# Side-chain replacements in a nanobody against ribosomal protein bS20

The target is small ribosomal subunit protein bS20 from Dadabacteria bacterium: MGLRTKSAQKKHRQNLKRRERNRFVTSTLKTKIKRYSEVVENEDIEQSQTLLKELVSLTDKAATKGVIHKKKASRYVSRFSKKLSDLSQSAGS

The starting binder is a 115-residue nanobody (VHH): QVQLQESGGGLVQPGGSLRLSCAASGSVSSIDFNGWYRQPPGKQREWVATITRSGTTYYADSVKGRFAISRDNAKNTVYLQMNDLKPEDTAVYYCNAFHGTGISWGQGTQVTVSS

A model of the two together, with the target as the first chain:
């Protein structure tokens, strides 16, 4: 009885910590997505490349941890990669 | 500095398969992720697939289920297996690598899907 009660309290605390971490990860991702969009609009190719690298890493990590669904991560990577590709048509040649 | 060389392009009939290779040299340990892109005739370059350092793969909707990106770390080579090829897959295919000092691109390899 007491062990199940303490186990239930521990599980509740762990769920609260997980929800808080997930909110932080999602908020961080949203902030970086906004910054990336601004930098791409300013046609700053080098900063756009740096931010894309960070965004792909964060998105992949979030999907691996289950913070976002794999389908959402795929849509994000697609959108980010397309934006940079459109901007840097001359960078690869 | 990272250098990339694509190979494996060619002419293939609809429904056929090709395997593209992207060999990396130089500072290869600094590579964070690799991608494949393509530029169809008269169109802008578009993203096809990405493989991350952890090995996770991502695909454009137009190629999901038909294309597979993979990596052989011992050979420093990234592959794009292209199955069930269609005429709209005709393009110059480029690989890239995002690394500590920026992005490196290959020179491209032509893939033509025509009957």
């Amino acid at each position: 009885m007491g062990l199940r009660t303490k186990s239930a309290q521990k599980k509740h605390r762990q769920n609260l910590k997980r929800r808080e971490r997930n909110r932080f990860v999602t908020s961080t991702l949203k902030t970086k997505i906004k910054r990336y969009s601004e930098v791409v609009e300013n046609e700053d190719i080098e900063q756009s490349q740096t931010l894309l690298k960070e965004l792909v890493s964060l998105t992949d990590k979030a999907a691996t941890k289950g913070v976002i669904h794999k389908k959402k991560a795929s849509r994000y990577v697609s959108r980010f990669s397309k934006k940079l590709s459109d901007l840097s048509q001359s960078a690869g040649s | 500095q990272v250098q990339l060389q694509e190979s494996g392009g060619g002419l293939v009939q609809p429904g056929g398969s090709l395997r593209l290779s992207c060999a990396a040299s130089g500072s290869v340990s600094s590579i964070d992720f690799n991608g494949w892109y393509r530029q169809p005739p008269g169109k802008q370059r578009e993203w096809v697939a990405t493989i991350t350092r952890s090995g996770t793969t991502y695909y454009a909707d137009s190629v999901k289920g038909r294309f597979a990106i993979s990596r052989d770390n011992a050979k420093n080579t990234v592959y794009l297996q292209m199955n069930d090829l269609k005429p709209e897959d005709t393009a110059v295919y480029y690989c890239n690598a995002f690394h500590g000092t920026g992005i490196s691109w290959g020179q491209g390899t032509q893939v033509t899907v025509s009957s």

The site is a helical surface running from target Q49 to Q89. Initially, the binder's CDR1 meets target K53 and V56, while CDR2 gathers hydroxyl groups around target D60. CDR3 lies against target Q49, L52 and L84, and the framework covers target V77, S78, S81 and S85. Numbering is sequential along each chain and follows no antibody scheme.

All structures and binding outcomes here are computed, and none comes from an assay. Each candidate is compared with the parent sequence, meaning the best design so far.

## Candidate 1: D32S, F33L, Y59F and I103H

The calculations indicate that D32S, F33L, Y59F and I103H together strongly disfavor complex formation. In the parent sequence, binder D32 forms a salt bridge with target K53, F33 rests on K53 and V56, Y59 grazes S74, and I103 meets Q49. The candidate has no reliable pose. Serine removes the charge and leucine the aromatic ring, but the blame cannot be divided among the four replacements.

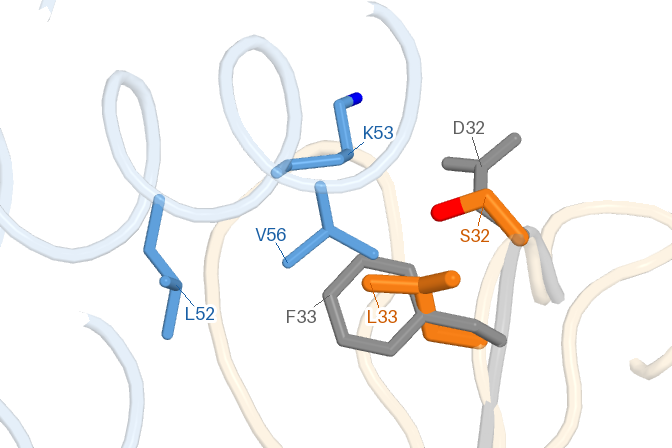
F33L and D32S are overlaid on the parent pose near target L52, K53 and V56, with old side chains gray, new ones orange and target residues blue. The close-ups each come from a single predicted structure, whose polar contacts are dashed; some don't hold up in repeat predictions, and the text doesn't count them.

## Candidate 2: I103W

I103W in CDR3 is predicted to disfavor binding heavily. The isoleucine sits against target Q49, whereas with tryptophan the binder finds no convincing placement. The large indole probably needs more room than this spot offers.

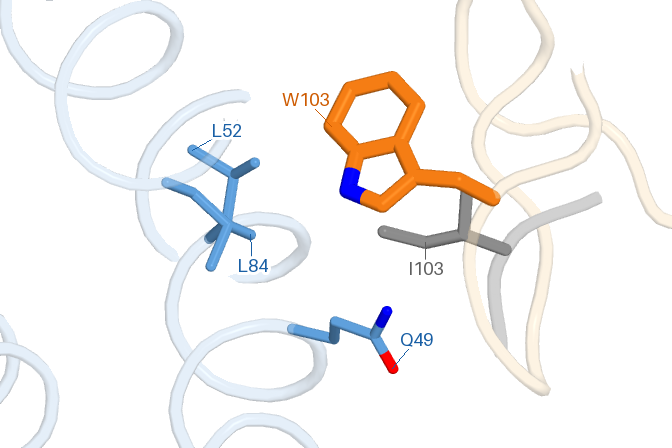
I103W is shown with target Q49, L52 and L84.

## Candidate 3: F33K

With F33K in CDR1, the binder is expected to bind far worse. The phenylalanine lies against target K53 and V56, and no dependable pose remains with lysine. A positive charge beside a target lysine and a nonpolar valine is likely a poor match for both.

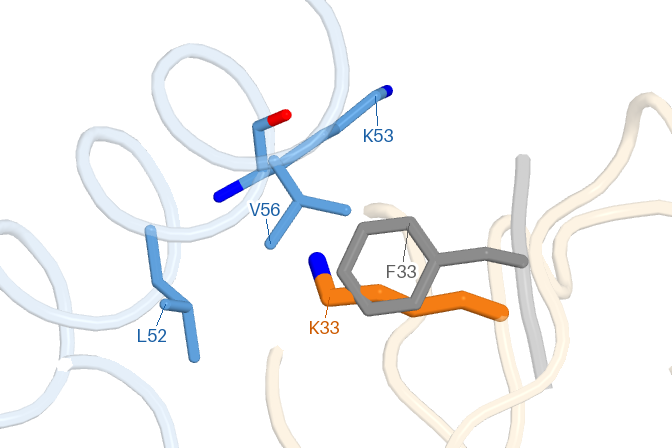
F33K is shown with target L52, K53 and V56.

## Candidate 4: H99N

Under H99N, the modelled interface becomes weaker. Histidine and asparagine both only brush target K53 from this CDR3 position, so the local contacts do not explain the drop. Farther away, binder T56 stops packing against target D60, which may reflect a small shift in seating.

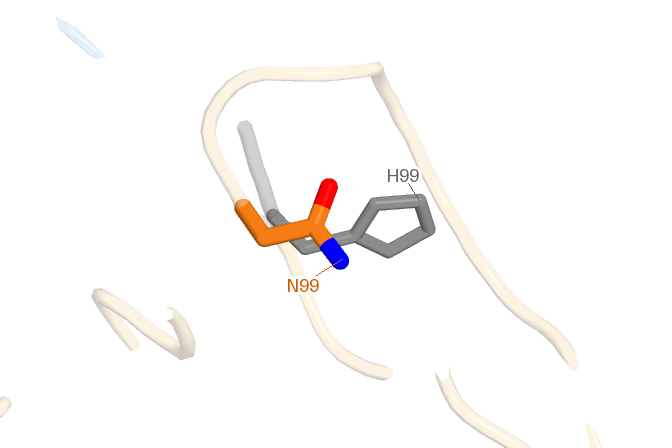
H99N is shown with no target residue close enough to draw.

## Candidate 5: F33E, T52H, S54Y and Y58S

The takeaway for F33E, T52H, S54Y and Y58S is that predicted binding deteriorates sharply. Binder T52, S54 and Y58 all hydrogen-bond to target D60 in the parent sequence. The candidate reshapes that CDR2 cluster, puts a charge where F33 meets target V56, and yields no trustworthy pose. Any of these changes could contribute.

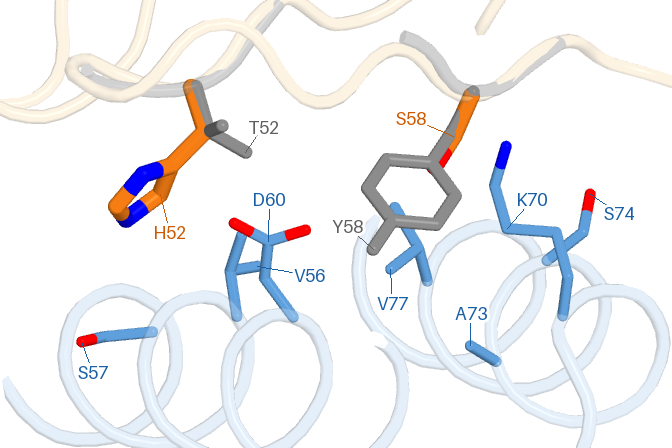
Y58S and T52H are overlaid on the parent pose near target V56, D60, K70, A73, S74 and V77.

## Candidate 6: Y58E

The Y58E variant's affinity is estimated to be far below that of the parent sequence. Binder Y58 hydrogen-bonds to target D60 and spreads across K70, A73, S74 and V77. With glutamate, no clear binding mode emerges, plausibly because the ring's packing is gone and a negative charge now faces D60.

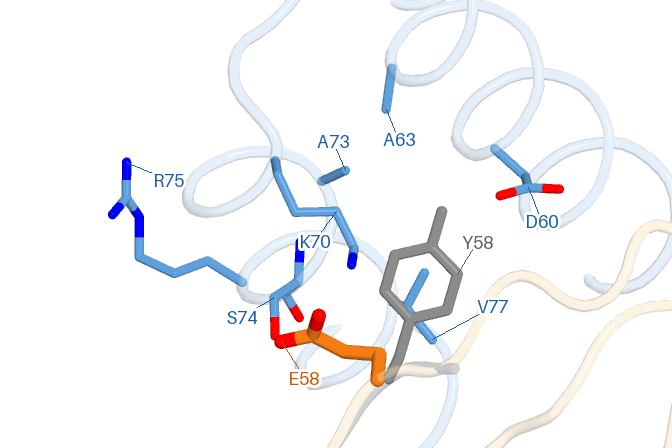
Y58E is overlaid on the parent pose near target D60, K70, A73, S74 and V77.

## Candidate 7: T56S

The calculations indicate that T56S favors complex formation. In CDR2, threonine both hydrogen-bonds to target D60 and presses against it, while serine keeps only the bond. Dropping the methyl group may let the hydroxyl settle more easily in a crowded cluster. T56S is carried forward.

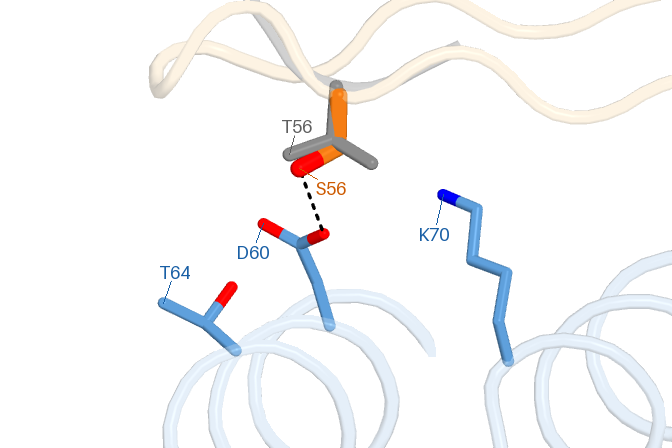
T56S is shown with target D60, T64 and K70.

## Candidate 8: T101S

T101S in CDR3 has a roughly neutral influence on predicted binding. Neither side chain holds a lasting contact with the target, so the methyl group presumably has little to do. The parent sequence keeps T101.

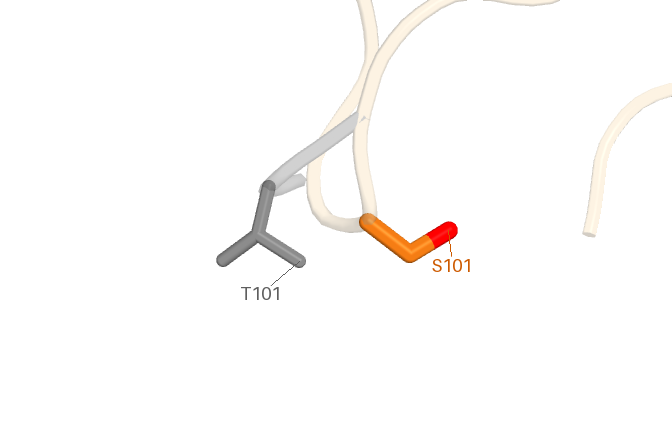
T101S is shown with no target residue within drawing range.

## Candidate 9: F98D, H99A, T101S and G102R

With F98D, H99A, T101S and G102R in place, the binder is expected to bind much worse. Of these CDR3 positions, only F98 steadily engages the target in the parent sequence, at L52 and L84. The candidate cannot be placed with confidence. Aspartate against leucines is the natural suspect, since burying a charge is costly, but it is not tested alone.

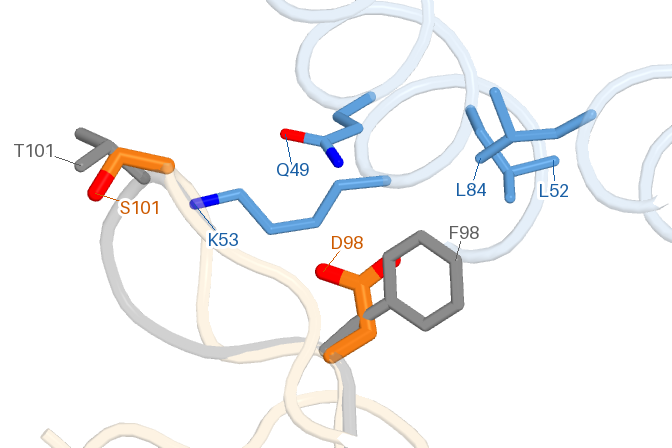
F98D and T101S are overlaid on the parent pose near target Q49, L52, K53 and L84.

## Candidate 10: T52V

Under T52V, the interface is predicted to weaken. Binder T52 hydrogen-bonds to target D60 and sits snugly against it. Valine has a similar shape but no hydroxyl, and here it merely skims target V56 and D60. In this background, nothing appears to make up for the lost bond and looser fit.

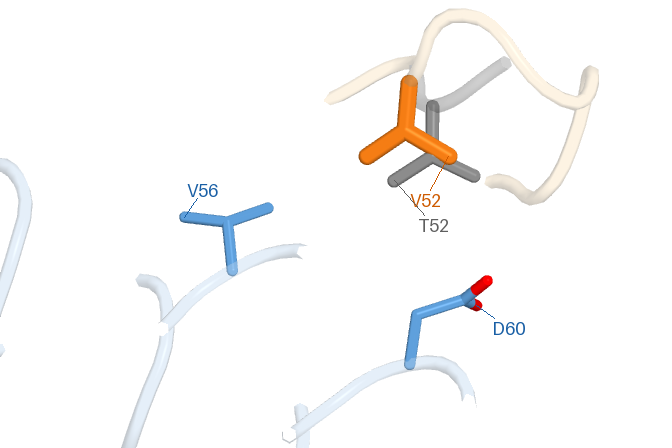
T52V is shown with target V56 and D60.

## Candidate 11: T52V, F98M, H99A and T101S

For T52V, F98M, H99A and T101S together, the upshot is that computed binding improves. Where binder F98 meets target L52 and L84, M98 lies along Q49, L52 and K53. Binder V52 packs against target D60 without the old hydrogen bond, A99 grazes target K53, and S101 still has no lasting contact. Elsewhere, binder I103 gains packing with target L84, and binder W105 with target S88.

Flexible methionine and small alanine may let CDR3 reseat, though neither is isolated. Alone, T52V is unfavorable and T101S neutral, so their single results would not forecast this one. All four are carried forward.

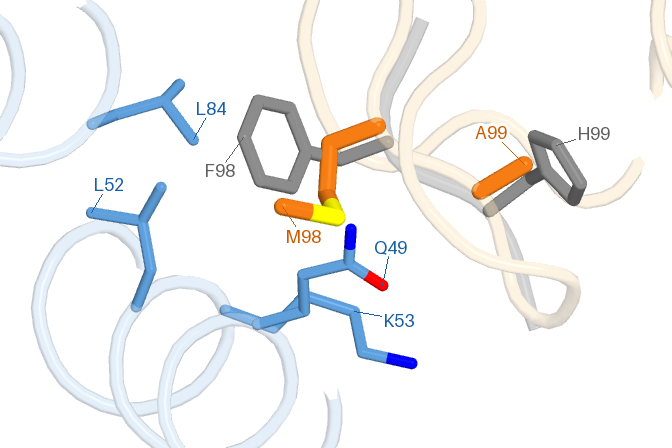
F98M and H99A are shown with target Q49, L52, K53 and L84.

## Candidate 12: F33L

The F33L variant's estimated affinity is lower than that of the parent sequence. Binder F33 now rests on target L52 and V56, whereas leucine meets K53 and V56. Binder R45, I103 and W105 also lose their packing with target Q89, L84 and S88, respectively. Hydrophobicity alone seems insufficient, and the ring's shape may help seat the whole binder.

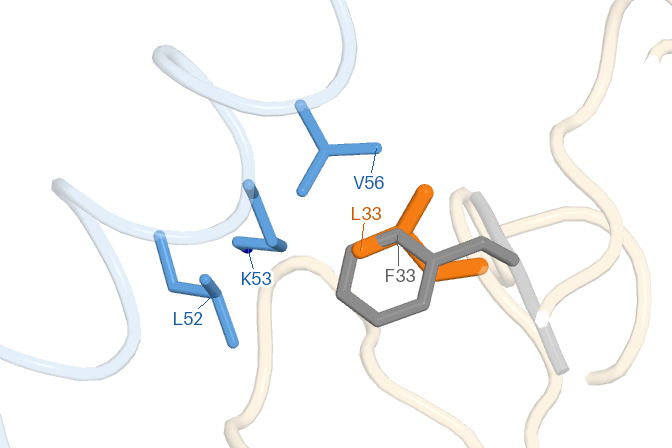
F33L is shown with target L52, K53 and V56.

## Candidate 13: G102R

According to the calculations, G102R favors complex formation. Like glycine, arginine only brushes target Q49, and the gains appear elsewhere. The backbone of binder I103 hydrogen-bonds to Q49, binder R45 bonds to the backbone of target S85, and binder W105 packs against S85.

Replacing glycine may steady CDR3, and a positive charge may suit the acidic stretch preceding target Q49, although no salt bridge appears there. G102R joins the parent sequence.

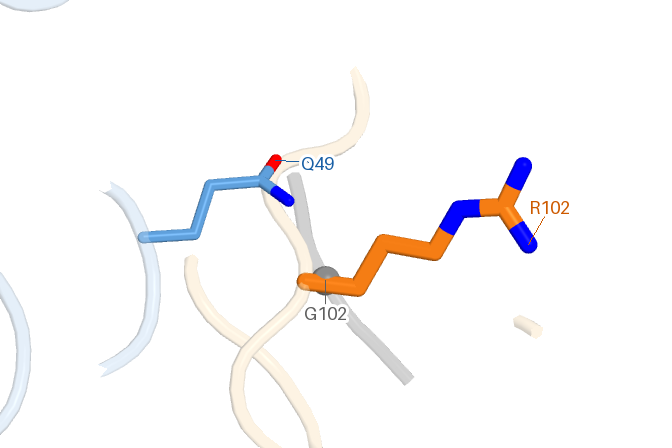
G102R is shown with target Q49.

## Candidate 14: S54H

S54H in CDR2 is predicted to have little influence on binding. Histidine keeps the hydrogen bond that serine makes to target D60, suggesting that the position can take a larger donor without profiting from it. S54 stays.

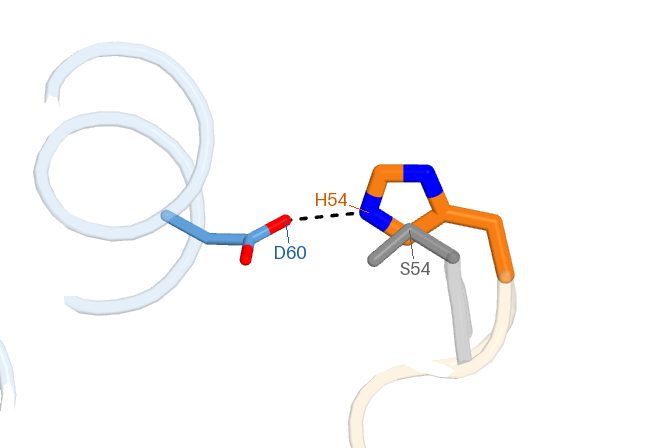
S54H is shown with target D60.

## Candidate 15: F33W

With F33W in place, the binder is expected to bind far worse. Tryptophan meets target L52 and V56 just as phenylalanine does, but framework hydrogen bonds disappear, from binder Q39 to target Q89 and from binder R45 to target S85. The larger ring may tilt the binder enough to loosen that end of the interface.

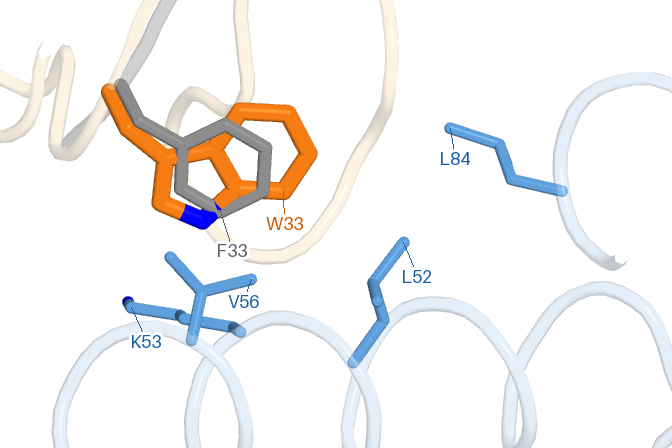
F33W is shown with target L52, K53, V56 and L84.

## Candidate 16: D32Q, F33M, S101Y and I103Q

Under D32Q, F33M, S101Y and I103Q, the modelled interface becomes much weaker. Binder Q32 trades the salt bridge with target K53 for a hydrogen bond, and M33 keeps target V56 but loses L52. Binder Q103 gives up the backbone bond to target Q49 and only skims Q49, L84 and S88.

Binder Y101 firms up a marginal contact with target T50, but framework contacts with target S81, S85 and Q89 are lost. The damage is widespread and cannot be pinned on one replacement.

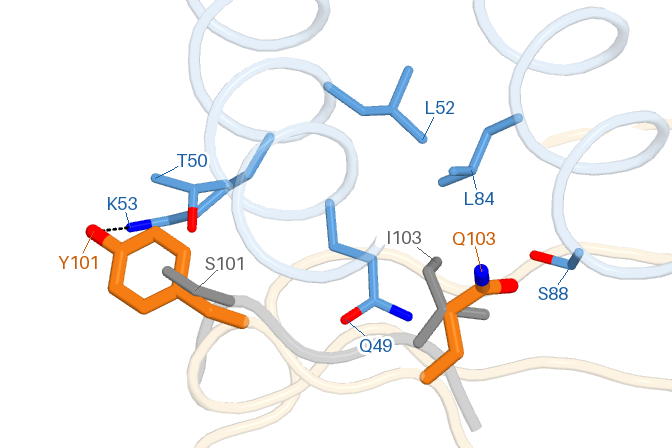
I103Q and S101Y are shown with target Q49, T50, L52, K53, L84 and S88.

## Candidate 17: D32E, T57D, Y58N and M98S

The takeaway for D32E, T57D, Y58N and M98S is a steep fall in predicted binding. In the parent sequence, binder D32 pairs with target K53, the T57 backbone bonds to target K70, and Y58 and M98 supply broad packing. No reliable pose survives. Shrinking Y58 and M98 seems likelier to matter than lengthening D32, but the effects are not separated.

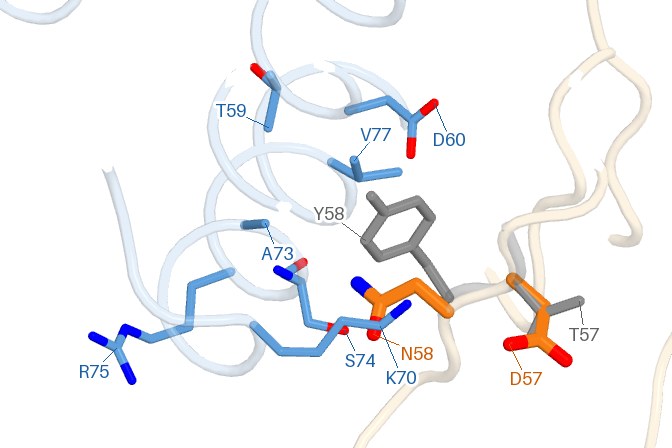
Y58N and T57D are overlaid on the parent pose near target D60, K70, A73, S74 and V77.

## Candidate 18: R102D

The R102D variant's affinity is estimated to be lower than that of the parent sequence. Both residues only graze target Q49, yet the backbone-mediated bonds from binder I103 to target Q49 and from binder R45 to target S85 vanish. Both arrive with G102R, so arginine's charge or length probably matters beyond simply replacing glycine.

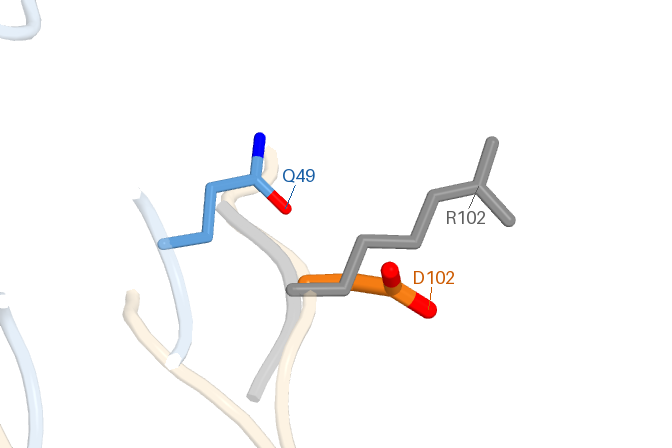
R102D is shown with target Q49.

## Candidate 19: I103V

The calculations indicate that I103V is about neutral toward complex formation. Valine preserves the backbone bond to target Q49 and the packing against Q49 and L84. A compact, branched hydrophobic side chain appears sufficient. The parent sequence keeps I103.

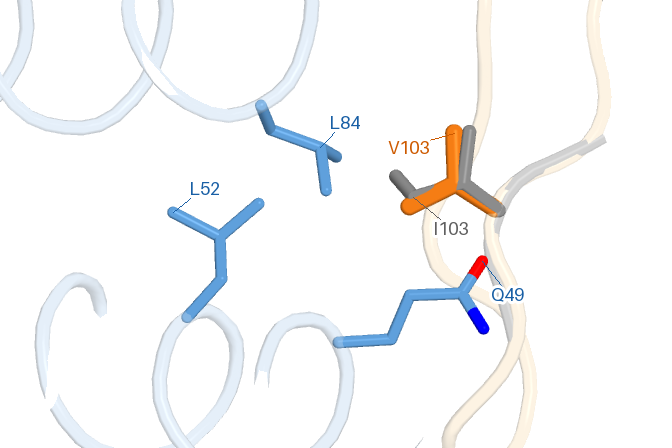
I103V is shown with target Q49, L52 and L84.

## The final design

The best design overall is candidate 13, which carries T52V, T56S, F98M, H99A, T101S and G102R. It is predicted to bind far better than the starting nanobody, and its interface is modelled with confidence.

Final sequence: QVQLQESGGGLVQPGGSLRLSCAASGSVSSIDFNGWYRQPPGKQREWVATIVRSGSTYYADSVKGRFAISRDNAKNTVYLQMNDLKPEDTAVYYCNAMAGSRISWGQGTQVTVSS

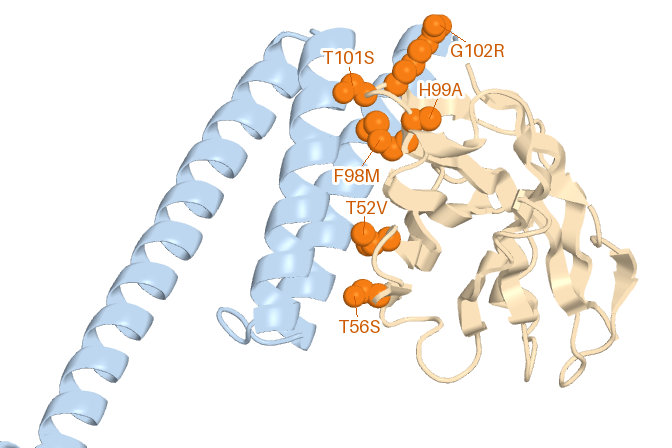
The final complex is shown with the target pale blue, the binder pale orange and the side chains that differ from the start as orange spheres.

## What this target wants from a binder

The predictions favor aromatic anchors at binder positions 33 and 58. Phenylalanine at 33 fits target L52 and V56, and leucine, tryptophan and lysine all fare worse. Tyrosine at 58 bonds to target D60 while covering K70, A73, S74 and V77. Target D60 also takes hydrogen bonds from binder 54, where serine and histidine are comparable, and from 56, where serine is preferred to threonine. Valine at binder 52 is supported only alongside the CDR3 replacements.

In CDR3, the favored combination has methionine at 98 along target Q49, L52 and K53, alanine at 99, arginine at 102, and isoleucine or valine at 103 against target Q49 and L84. The best model also keeps the salt bridge from binder D32 to target K53, and uses framework Y37, Q39, R45, W47 and W105 along the target helix from V77 to Q89, though those framework positions are never varied.

The predictions argue against lysine at binder 33, tryptophan at 33 or 103, asparagine at 99, and acidic residues at 58, 102 and probably 98. Check the framework contacts after any loop replacement, because a side chain can keep its own partners while the far end of the modelled interface loosens.